Engineer: This site on an ArsR family transcriptional regulator is mostly helical and mixes arginines and lysines with leucines and acidic residues. How does a nanobody cover the greasy parts while accommodating the charges?

The target is: MAPNALLQSNRLFKAFADPTRLRILNLLRARQLCVCELIAVLKLPQSTVSRHLAYLKRAGLVDSWEEGARANYRLAKPGGKLHQALLGCVGTCLGDEVGQFKVDRQALLEKAIRC

The starting nanobody, numbered sequentially rather than by an antibody scheme, is: QVQLVESGGGSVQAGGSLRLSCAASGVTSSNTIMGWFRQAPGKQREFVAAIEVGNGDLYYADSVKGRFTITRDNAKNTMYLQMDSLKPEDTAVYYCNAIVILSNYHTSEYWGQGTQVTVSS

Analyst: We can compare changes against the parent, the best design so far. All structures and binding outcomes here are computed, not measured.

Engineer: The first trial makes T32V and G54L in the binder. Neither old residue has a steady target contact.

Analyst: Computed binding goes up, and this becomes the parent. Leu54 rests against target Thr92, while Val32 makes no steady contact. Binder Asn31 and Glu52 also engage target Arg29, and binder Asn104 meets target Gly88. Added nonpolar contact may help, but neither change is isolated.

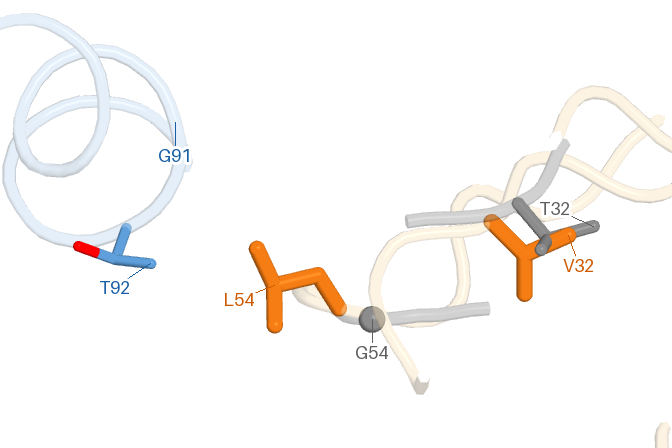
G54L and T32V with target Gly91 and Thr92; old side chains are gray, new ones orange and target residues blue. Only one of the repeated predictions is pictured each time, with dashes for its possible hydrogen bonds; the text follows the consensus of the predictions, so the two can differ.

Engineer: What about E52K with Y59Q? Glu52 forms salt bridges with target Arg29 and Arg105, and Tyr59 lies across target Lys102, Arg105, Gln106 and Leu109.

Analyst: It ranks far lower, with no reliable bound arrangement. Lysine would likely repel the arginines, and glutamine lacks the ring's broad face. Either could be responsible.

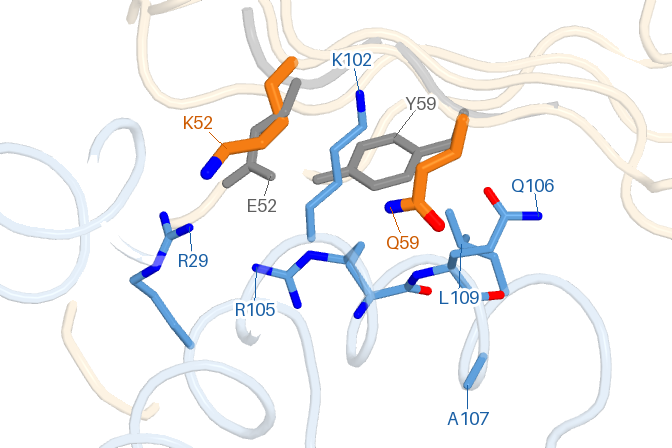
E52K and Y59Q laid onto the parent's pose, with target Arg29, Lys102, Arg105, Gln106 and Leu109.

Engineer: And E52L with D57N? Glu52 has those salt bridges, while Asp57 just grazes target Gly95 and Lys102.

Analyst: Computed binding drops sharply, and the complex is too uncertain to read. Removing two negative charges near basic residues is a plausible cause.

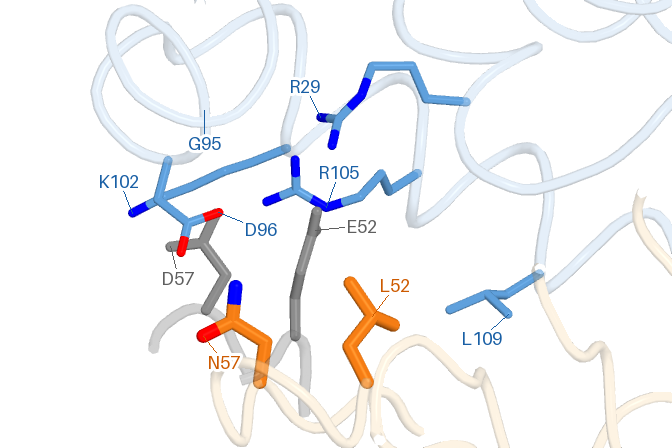
E52L and D57N with target Arg29, Lys102 and Arg105.

Engineer: L54V shortens the side chain touching target Thr92.

Analyst: The ranking is essentially unchanged, so Leu54 stays. Valine still reaches Thr92, and binder Tyr105 adds contact with target Ala76. The smaller nonpolar group apparently suffices.

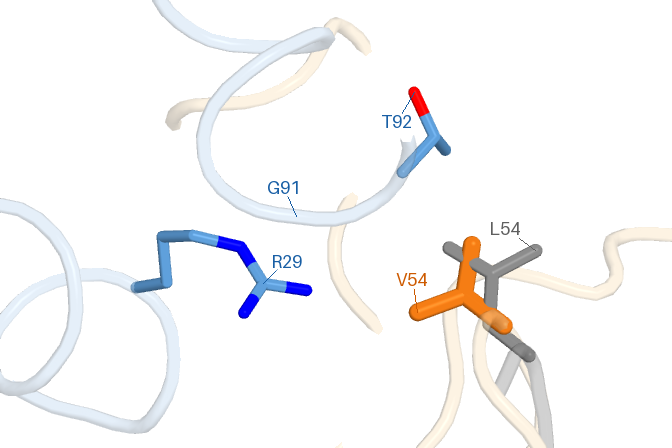
L54V with target Gly91 and Thr92.

Engineer: Next come N55Y and L58R. Asn55 brushes target Gly95 and Asp96, and Leu58 brushes target Lys102.

Analyst: The pair is predicted to weaken binding greatly, leaving no trustworthy pose. Tyrosine might crowd the site, or arginine might repel Lys102.

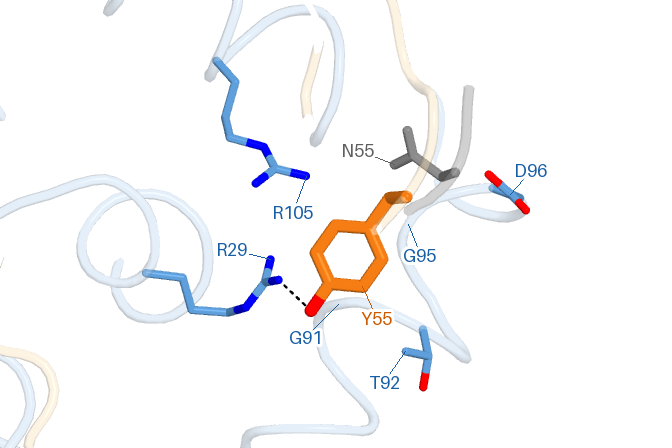
N55Y with target Gly95 and Asp96.

Engineer: What does N31D do? Asn31 hydrogen-bonds to target Arg29.

Analyst: It ranks higher and is carried forward. Asp31 makes a salt bridge with Arg29, probably benefiting from the added charge at nearly the same size. Binder Glu52 gives up its bridge to that arginine, and binder Thr107 gains a hydrogen bond to Arg29's backbone.

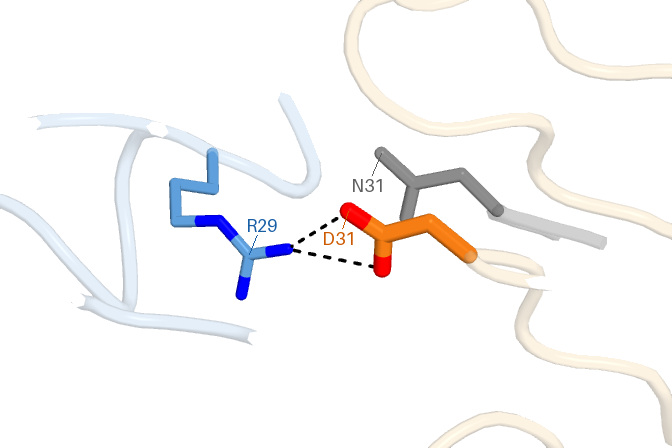
N31D with target Arg29.

Engineer: Now L102Y and T107S. Leu102 touches target Leu75. Thr107 has that backbone bond and sits against target Ala30.

Analyst: Together they are predicted to strengthen binding, giving a new parent. Ser107 stays against Ala30 and bonds to its backbone instead, while Tyr102 has no lasting contact. These contacts don't clearly explain the gain.

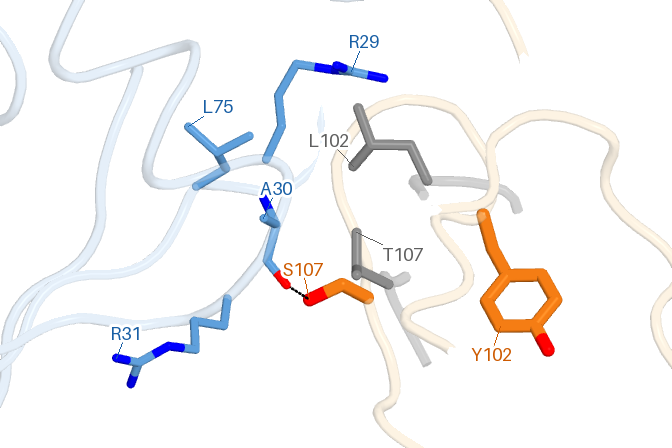
T107S and L102Y with target Arg29, Ala30 and Leu75.

Engineer: How about L58W and Y59T? Leu58 skims target Lys102, and Tyr59 spans the Lys102 to Leu109 patch.

Analyst: Computed binding falls steeply, and the binder cannot be placed with confidence. Threonine probably covers too little of that helix, though tryptophan's bulk could contribute.

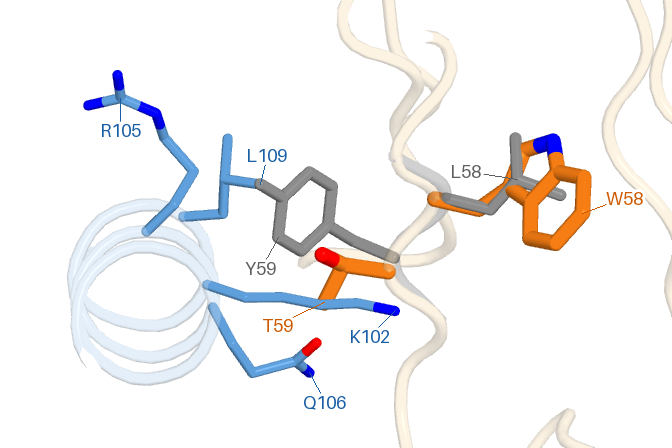
Y59T and L58W laid onto the parent's pose, with target Lys102, Arg105, Gln106 and Leu109.

Engineer: Y59H comes with N104D. Tyr59 covers that same patch. Asn104 bonds to the backbone of target Gln84 and contacts target Leu87 and Gly88.

Analyst: This ranks lower. His59 keeps the patch and adds a hydrogen bond to Gln106. Asp104 keeps Leu87 and Gly88 but bonds to Gly88's backbone, and binder Ser103 also loses its bond to Gln84. The smaller ring or the lost Gln84 bonds could account for it.

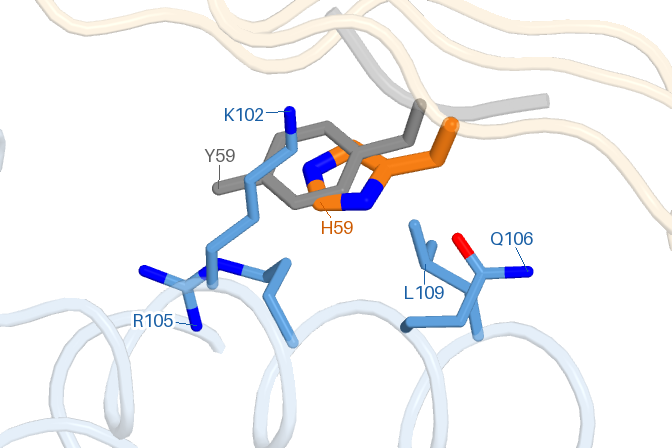
Y59H with target Lys102, Arg105, Gln106 and Leu109.

Engineer: And Y59N alone, replacing the ring on that helix?

Analyst: It ranks far lower and yields no dependable pose. This isolates the position, suggesting that a small amide cannot replace an aromatic face lying against leucine and the carbon chains of lysine and arginine.

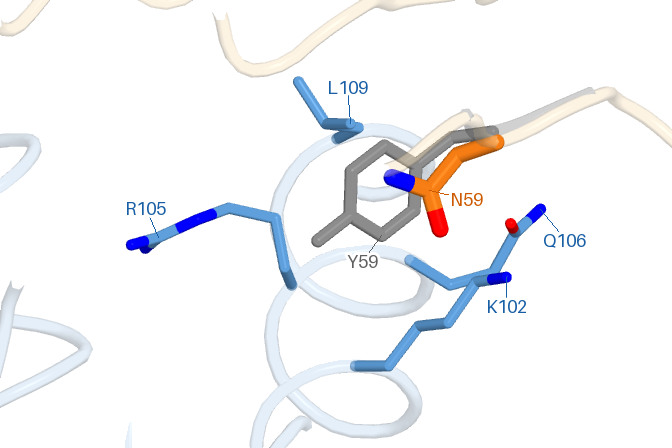
Y59N laid onto the parent's pose, with target Lys102, Arg105, Gln106 and Leu109.

Engineer: Take A50V and L58F. Ala50 lightly touches target Leu109, and Leu58 lightly touches target Lys102.

Analyst: Computed binding holds about level, and the parent stays. Val50 only grazes Leu109, and Phe58 has no steady partner. The binder shifts, gaining framework contacts with target Ala112 but losing the bridge from its Asp31 to Arg29. Gains and losses may cancel.

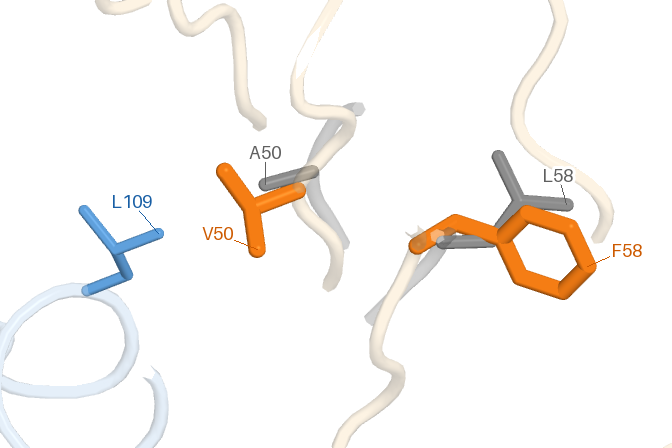
A50V and L58F with target Leu109, the parent laid onto the new pose.

Engineer: Suppose A50V comes with N104E. Ala50 is at the edge of target Leu109, and Asn104 meets target Gln84, Leu87 and Gly88.

Analyst: That is predicted to weaken binding. Val50 presses against Leu109, and the same shift appears, hinting that valine drives it. Glu104 keeps Leu87 and Gly88 but loses the Gln84 bond. Like aspartate, it lacks asparagine's side-chain hydrogen-bond donor, which may matter.

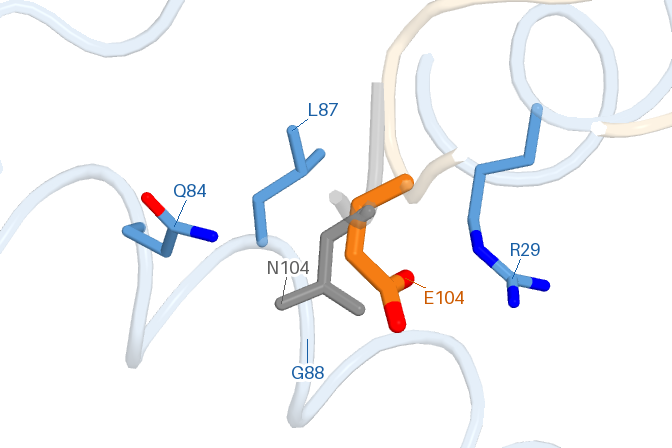
N104E with target Gln84, Leu87 and Gly88.

Engineer: What of A50R and D57W? Ala50 has little contact with target Leu109, and Asp57 little with target Gly95 and Lys102.

Analyst: Computed binding goes down. Arg50 reaches Leu109, and Trp57 spreads over target Gly95, Asp96, Phe101 and Lys102. However, binder Ile33 loses target Arg105, and binder Phe47 loses target Glu110. Extra bulk or a more positive charge may outweigh the new contacts.

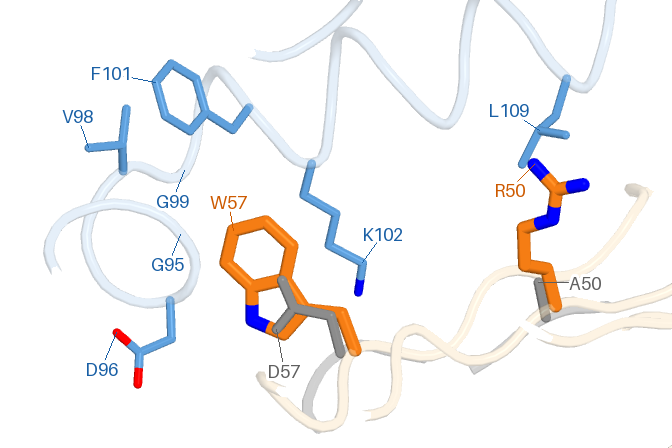
D57W and A50R with target Gly95, Asp96, Phe101, Lys102 and Leu109.

Engineer: Then L54S and S107D. Leu54 leans on target Thr92, and Ser107 touches and bonds to target Ala30.

Analyst: The variant ranks far lower. Neither new residue holds a contact, the pose moves, and binder Ser103 and Asn104 lose their bonds to target Gln84. Serine may be too small and polar for Thr92, or aspartate ill suited to Ala30's backbone.

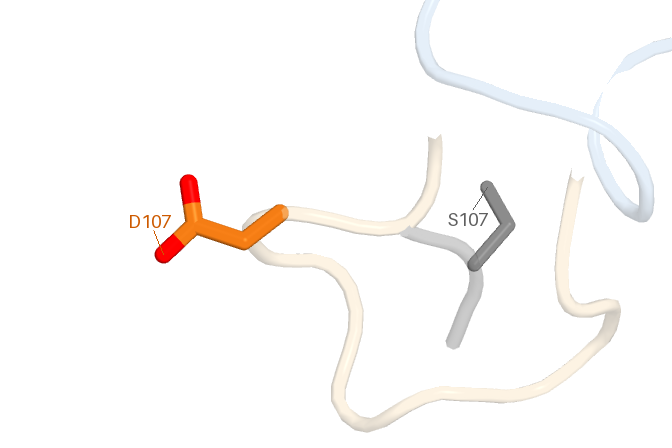
S107D, with the parent laid onto the new pose and no target residue close enough to draw.

Engineer: Consider D31N and E52D. Asp31 pairs with target Arg29, and Glu52 with target Arg105.

Analyst: Computed binding goes down a long way. Asn31 hardly meets Arg29, Asp52 has no steady contact, and binder Ile101 loses Arg29 too. Both salt bridges vanish, probably one for lack of charge and the other for lack of reach.

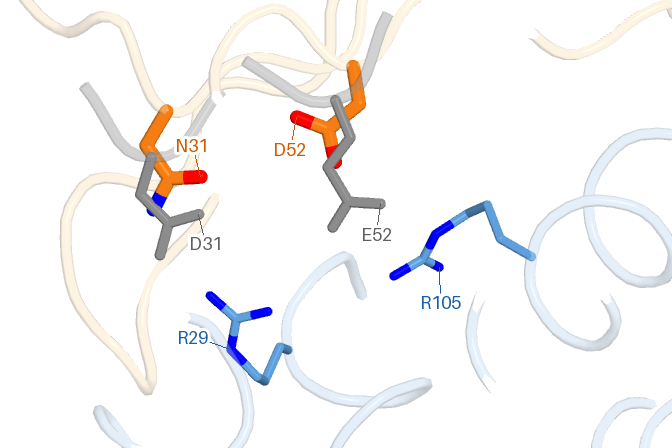
D31N and E52D with target Arg29 and Arg105.

Engineer: And L58V with Y59G? Leu58 brushes target Lys102, while Tyr59 covers Lys102, Arg105, Gln106 and Leu109.

Analyst: The prediction is much weaker binding. Gly59 only skims Gln106, Leu109 and Glu110. In a shifted pose, Val58's backbone bonds to Gln106, but binder Tyr60's bond there and the Asp31 salt bridge disappear. Losing the ring likely unseats the binder.

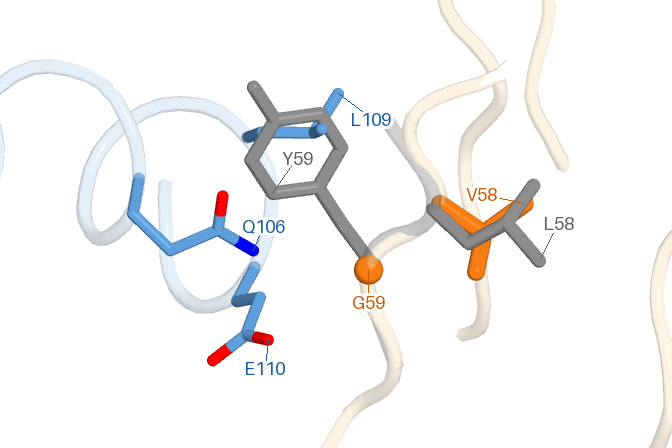
Y59G and L58V with target Gln106, Leu109 and Glu110, the parent laid onto the new pose.

Engineer: Which design is best overall?

Analyst: The one carrying N31D, T32V, G54L, L102Y and T107S. It ranks far higher than the start, with a confidently predicted interface.

Its sequence is: QVQLVESGGGSVQAGGSLRLSCAASGVTSSDVIMGWFRQAPGKQREFVAAIEVLNGDLYYADSVKGRFTITRDNAKNTMYLQMDSLKPEDTAVYYCNAIVIYSNYHSSEYWGQGTQVTVSS

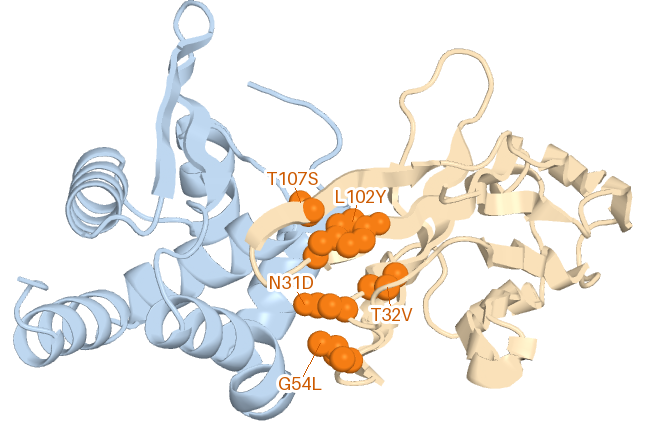
The whole final complex, with the target pale blue, the binder pale orange and side chains that differ from the start as orange spheres.

Engineer: What does this target want from a binder?

Analyst: The predictions favor acids facing two target arginines: Asp31 for Arg29 and the longer Glu52 for Arg105. They favor Tyr59's aromatic face across the target's Lys102 to Leu109 patch, and leucine or valine at binder position 54 against Thr92. In CDR3, they favor neutral, polar Asn104 and Ser107 bonding to the target backbone at Gln84 and Ala30, though that evidence comes from paired changes.

They argue against replacing Tyr59 with a small side chain and, less directly, against shortening or neutralizing Glu52, adding positive charge in CDR2, or placing acids at binder positions 104 and 107.